Target, an acetyltransferase from Bacteroidota: MSIINVIRQSRDLLLRKVLYRRYDIAKGFHAGLRVRIWGRQKVVIGRNFYIGRDSFIEADVIIGNNVMFGNRVAIIGRYDHHYQKAGIPIRLAEQIRDPAYNWKGLGMVTIIEDDVWIGYGSTVLCGVKIGEGSIIGAGSLVTKDVEPYSIYAGVPARKVRSRFDEPLDLQTHLKLVQSKYYGKL

Starting minibinder, 64 residues: FRSRSVYIKKGGINYRLETKSLLNSKDEPVYYIYMIDLELGGVVAVYEFSKEADLDAKVEELQQ

Computed backbone of the complex, before any changes:
């Protein structure tokens, strides 16, 4: 193991155990430079999570195992500022981190299931569920739930195709992943 | 533990409950219920339990 890899593993351990100690982050965590994870109440991250440089998680999340975010990925709130109070400009309305905030964003959690890849430069609006094994193409805007084992892309993101071309490949993947990697890394 | 989906209706709103288990930072299983608002289109609540039996009891409670 190179000295560069030891330094990176030590940094990742420090991030997990010190900087992010108030979150529930399992083993194998890696965050690139200038990553911000800033949940309000709930941040849960499963095993072997990778988040590339300049990426931001600024909403409550539950992230499964073996998930990868590329660089410059953002998870952001859609109700962070109350925009439906008649007579109140958005800049002056309550926002989600105010103690008195009582609106649609409370309790909302973004779910990223196991074996998901969120591509470079993509944005995910809070509250969606990104299904197991799915892939979000680079530069996408995810506004709705994503089906498992599917590739989504675009602004707004839409299903492009299934992750595996052949049904047998999906069956093989599920069998081997469940026997070797599900919940164990 | 097996993930499952349960559909319920509360207060005139249709929800899908989805269950999941993850290992926490101490390598202990934690059990979740995701409550998905089918009208709004998002996860609006998450219930967390240290024991599967407590999750099962909560699912039954939410079905009433």
């Amino acid at each position: 193991m190179s000295i560069i890899n030891v330094i990176r593993q030590s940094r990742d351990l420090l991030l997990r155990k010190v900087l992010y100690r108030r979150y529930d982050i399992a083993k194998g965590f890696h965050a690139g430079l200038r990553v911000r994870i800033w949940g309000r109440q709930k941040v849960v991250i499963g095993r072997n999570f990778y988040i590339g440089r300049d990426s931001f998680i600024e909403a409550d999340v539950i992230i499964g195992n073996n998930v990868m975010f590329g660089n410059r990925v953002a998870i952001i709130g859609r109700y962070d500022h109350h925009y439906q109070k008649a007579g109140i400009p958005i800049r002056l309305a309550e926002q989600i981190r105010d103690p008195a905030y009582n609106w649609k964003g409370l309790g909302m959690v973004t779910i990223i299931e196991d074996d998901v890849w969120i591509g470079y430069g993509s944005t995910v609006l809070c509250g969606v569920k990104i299904g197991e094994g799915s892939i979000i193409g680079a530069g996408s805007l995810v506004t709705k739930d994503v089906e498992p084992y599917s590739i989504y892309a675009g602004v707004p993101a839409r299903k492009v195709r299934s992750r595996f071309d052949e049904p047998l490949d999906l069956q093989t993947h599920l069998k081997l992943v469940q026997s070797k990697y599900y919940g164990k890394l | 533990f097996r993930s499952r989906s349960v559909y319920i209706k509360k207060g005139g709103i249709n929800y899908r409950l989805e269950t999941k288990s993850l290992l926490n930072s101490k390598d202990e299983p934690v059990y979740y219920i995701y409550m998905i608002d089918l009208e709004l289109g998002g996860v609006v609540a998450v219930y967390e339990f240290s024991k599967e039996a407590d999750l099962d009891a909560k699912v039954e409670e939410l079905q009433q």

The site spans strands and loops of the target, with hydrophobic I62, V109 and I111 among charged residues such as D24, K42, R47, E113, D114 and K129. The binder meets it with strands 2 to 4 and a loop, and binder V43 pairs its backbone with target V109 and G127. All structures and outcomes here are computed rather than measured, with each effect judged by comparing modelled interfaces.

Step 1 makes L22Q in strand 2 of the starting binder, where the leucine only grazes target V44, I62 to N65, and D114. The mutation is predicted to be advantageous and becomes the current lead. Q22 also makes little contact, but binder S21 and L23 now rest against target L185, while salt bridges to target D114 and K27 disappear. A polar residue may suit this loosely packed spot, though the contacts offer no clear explanation.

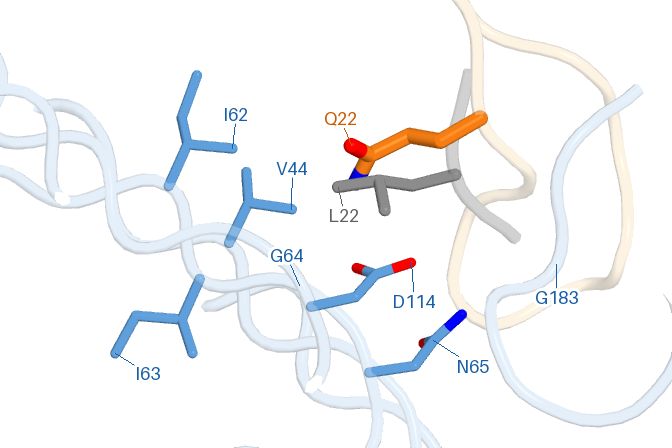
L22Q near target V44, I62 and I63, with the old side chain gray, the new one orange and target residues blue. Dashes in these pictures mark polar contacts in a single prediction; the text counts only contacts that most of the models share.

Step 2 tries V46H in strand 4, where the valine lies against target I62 and V109. The variant is predicted to bind far more weakly and is dropped. It cannot be placed reliably on the target, so there are no contacts to read. A larger, polar ring probably fits this hydrophobic patch poorly.

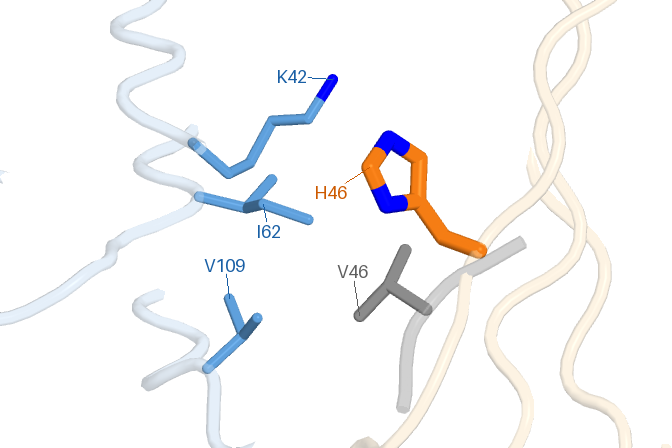
V46H with target K42, I62 and V109.

Step 3 makes G42L, also in strand 4, at a glycine that just brushes target M108 and G127. This is predicted to boost binding greatly, and the current lead becomes L22Q+G42L. The leucine packs against target R78, M108 and G127, and binder V43 settles onto G127 too. The side chain likely fills empty space, and replacing glycine may also steady the strand.

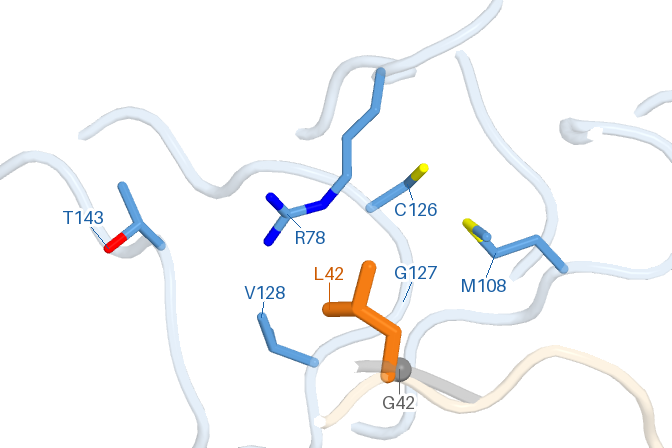
G42L beside target R78, M108 and G127.

Step 4, L42H, replaces that leucine where it meets target R78, M108 and G127. The result is far inferior by the score, so leucine stays. Histidine reaches the same residues, but binder V43 loses its backbone hydrogen bond to target V109 and its packing against G127. The polar ring may shift the strand out of position.

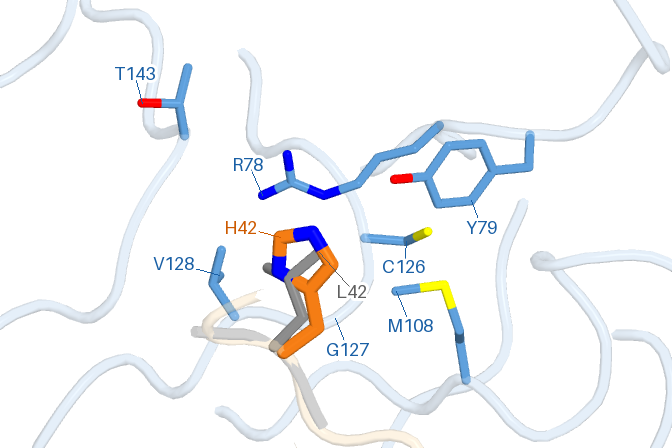
L42H among target R78, Y79, M108 and G127.

Step 5 tests L42F at the same contact with target R78, M108 and G127. It is predicted to be severely damaging and is not kept. Phenylalanine retains those partners, while binder V43 again stops packing against target G127. Hydrophobicity alone seems insufficient here, and a branched aliphatic shape may fit better than a flat ring.

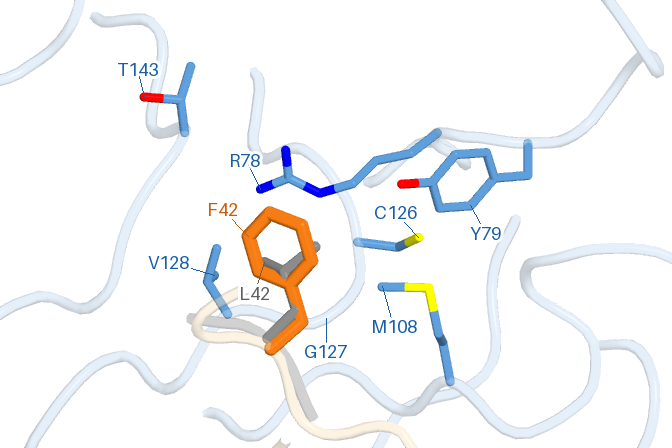
L42F with target R78, Y79, M108 and G127.

Step 6 moves to helix 1 with L55A, at a leucine that has no lasting contact with the target. The mutation is predicted to diminish binding, and the current lead stands. Alanine has no lasting contact either, so the interface does not explain the loss. The leucine may support the binder's own fold.

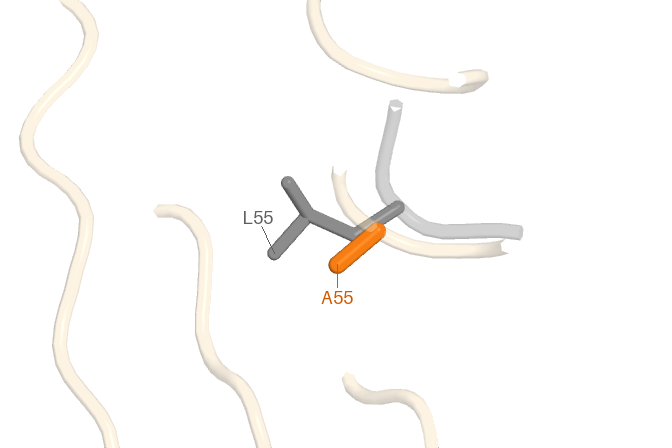
L55A in the binder, with no target residue close enough to draw.

Step 7 is L42P, again at the leucine resting on target R78, M108 and G127. Predicted binding is much weaker, and the variant is set aside. No dependable bound arrangement emerges. Proline lacks a backbone NH and restricts the chain's shape, so it probably distorts the strand that pairs with the target.

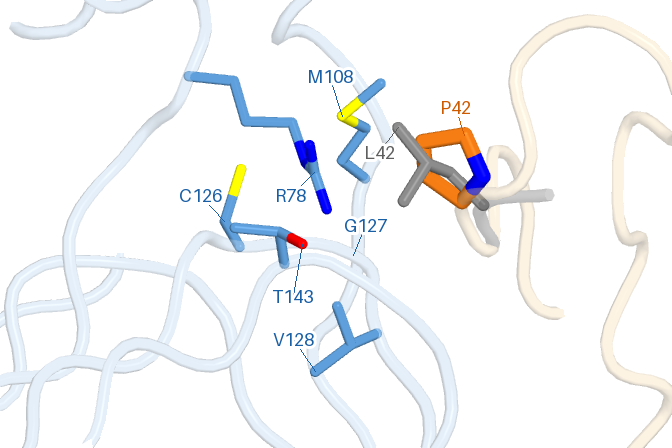
L42P near target R78, M108 and G127.

Step 8 puts S25R in the binder loop, where serine hydrogen-bonds to target D24 through both backbone and side chain and touches target A26. The variant is inferior by the score and is dropped. Arginine packs against D24 and bonds to the backbone of target Y23, while binder Q22 gains a bond to the backbone of target I63. However, the D24 hydrogen bonds are gone, and the new positive charge sits near target R16 and K17. Both probably contribute to the loss.

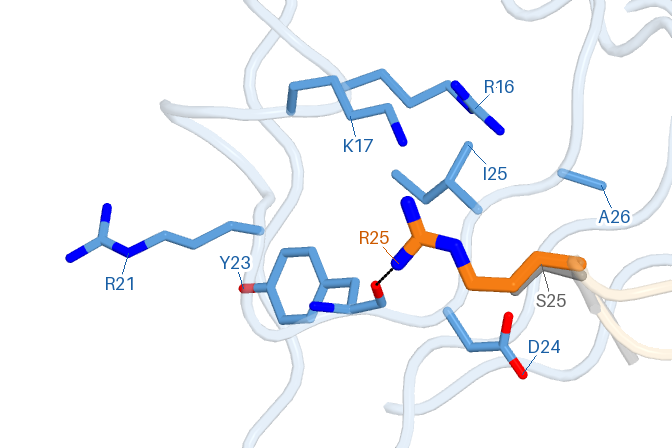
S25R with target R16, K17, Y23, D24 and A26.

Step 9 makes Y32M in strand 3, where the tyrosine leans on target I62. This is predicted to diminish binding sharply, so tyrosine is retained. Methionine hardly reaches I62, and binder S25 loses its backbone bond to target D24. The broad, rigid ring likely covers the isoleucine in a way that a thin, flexible chain cannot.

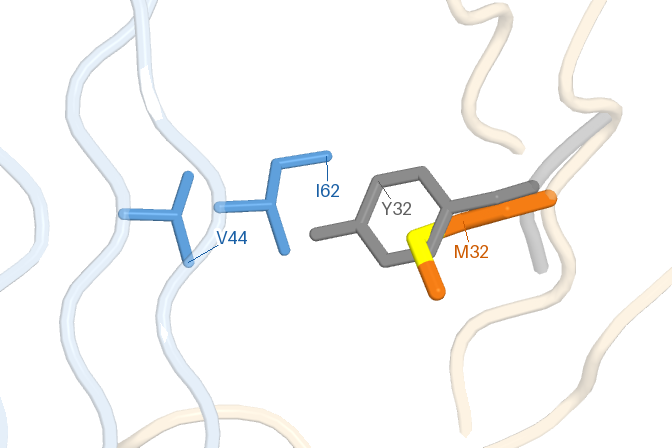
Y32M beside target V44 and I62.

Step 10, S25W, changes the serine that bonds to target D24 and touches target A26. The mutation is predicted to be damaging and is not carried forward. Tryptophan keeps the backbone bond and packs against both residues, but the side-chain bond to D24 is lost. Arginine loses that bond as well, which suggests that the small hydroxyl is worth more here than added bulk.

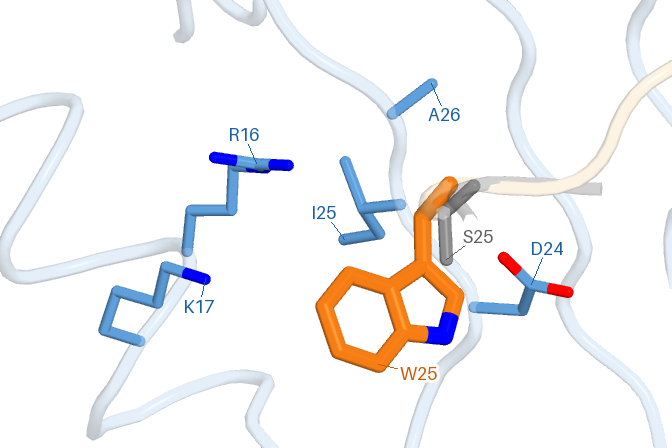
S25W near target D24, I25 and A26.

Step 11 makes E18D in strand 2, where glutamate forms a salt bridge with target K129 and lies near the like charge of target E113. The variant is predicted to bind more tightly, making E18D+L22Q+G42L the current lead. Aspartate keeps the bridge, packs against K129 and is no longer close to E113. Binder R16 and K20 gain salt bridges to target D145 and D114 respectively, and binder Q22 bonds to the backbone of target I63, although strand 4 gives up some contact with target V109 and G127. The shorter acid probably eases repulsion while preserving attraction.

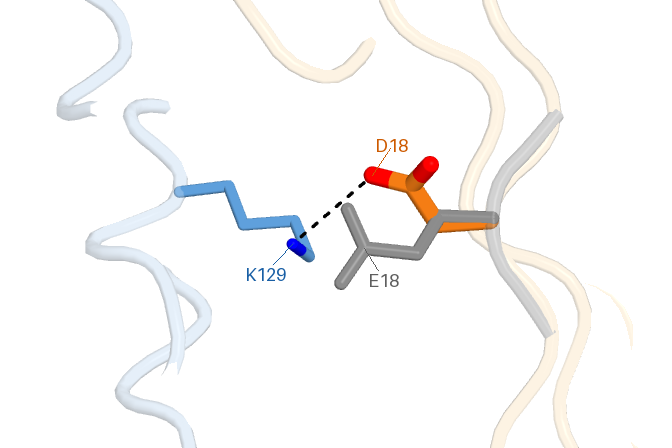
E18D beside target K129, with the old binder laid onto the new pose.

Step 12 tries L42Y, at a leucine that now rests on target R78 and V128. By the score it is far inferior, and leucine remains. Tyrosine contacts target R78, M108 and G127 and hydrogen-bonds to target Y79, but binder Q22 and D27 lose their links to target I63 and K27. As with histidine and phenylalanine, fitting a ring here seems to cost contacts elsewhere.

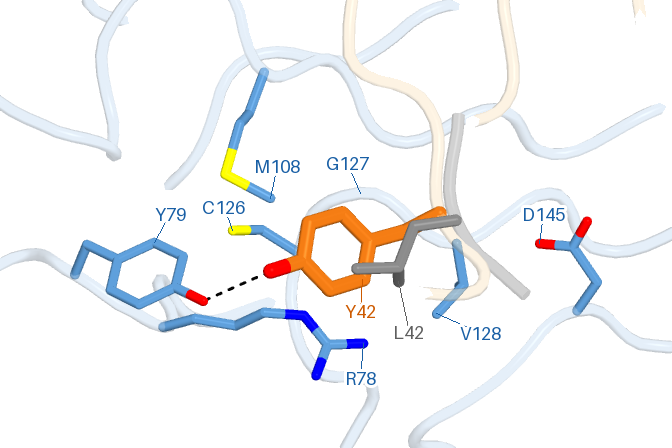
L42Y among target R78, Y79, M108, G127 and V128.

Step 13 introduces K20L in strand 2, where lysine forms salt bridges with target E113 and D114. Much weaker binding is predicted, and the mutation is discarded. Leucine only skims E113, and the links from binder Q22 and D27 to target I63 and K27 disappear. The likely cause is that the acidic pair is left without its positive partner.

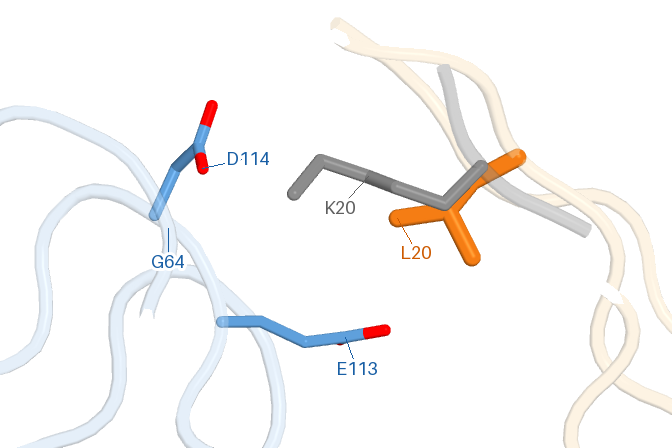
K20L with target G64, E113 and D114.

Step 14 is N24L in strand 2, at an asparagine in faint contact with target D24. It is predicted to be tolerated, with about the same score, and the current lead is unchanged. Leucine packs against target V44, G46 and G64, and its backbone bonds to target R47. Binder Q22 switches hydrogen-bond partners, while binder S25 loses its backbone bond to target D24 and binder D27 its bridge to target K27. Gains and losses appear to cancel.

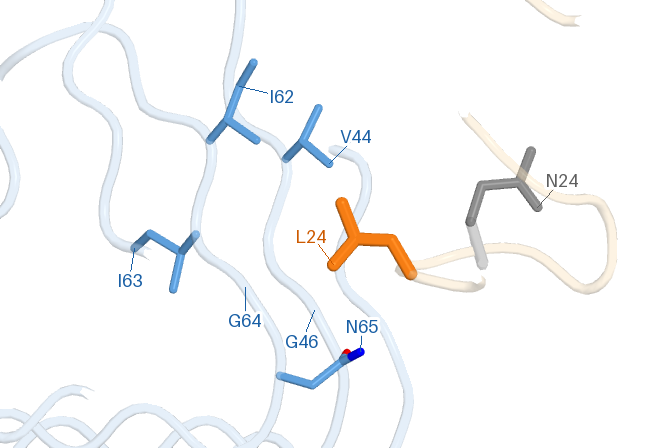
N24L near target V44, G46 and G64, with the old binder laid onto the new pose.

Step 15 makes Q22V, where the binder's glutamine hydrogen-bonds to the backbone of target I63. The change is predicted to be highly damaging, so glutamine stays. Valine makes only glancing contact with target V44 and I62, although binder K20 gains a salt bridge to target E132. Like the starting leucine, valine has no side-chain group for hydrogen bonding, which may explain why both trail glutamine.

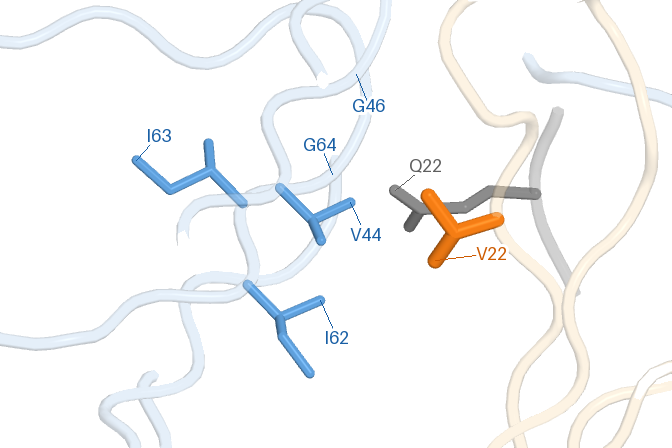
Q22V beside target V44, I62 and I63.

The best design overall is E18D+L22Q+G42L, far superior to the start by the score: FRSRSVYIKKGGINYRLDTKSQLNSKDEPVYYIYMIDLELGLVVAVYEFSKEADLDAKVEELQQ

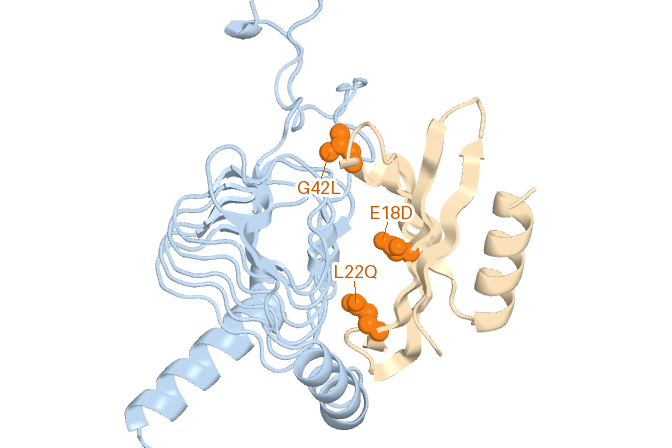
The final complex, with the target pale blue, the binder pale orange and the side chains of E18D+L22Q+G42L as orange spheres.

Against this target, the predictions favor a binder whose strand 4 pairs backbone to backbone with target G127 and D145, supported by well-fitted hydrophobic side chains. These are leucine at binder position 42 against target R78 and V128, valine at 46 against target V109, and, on strand 3, tyrosine at 32 over target I62. Along strand 2 and the loop they favor matched polar groups: a short acid at binder position 18 for target K129, a positive charge at 20 for target E113 and D114, glutamine at 22 for the backbone of target I63, and serine at 25 for target D24. Binder position 24 accepts either asparagine or leucine.

On the binder, the predictions argue against glycine, proline or aromatic rings at 42, histidine at 46, methionine at 32, aliphatic residues at 20 and 22, and bulky residues at 25. They also favor keeping leucine over alanine at 55, even though that position has no steady contact with the target.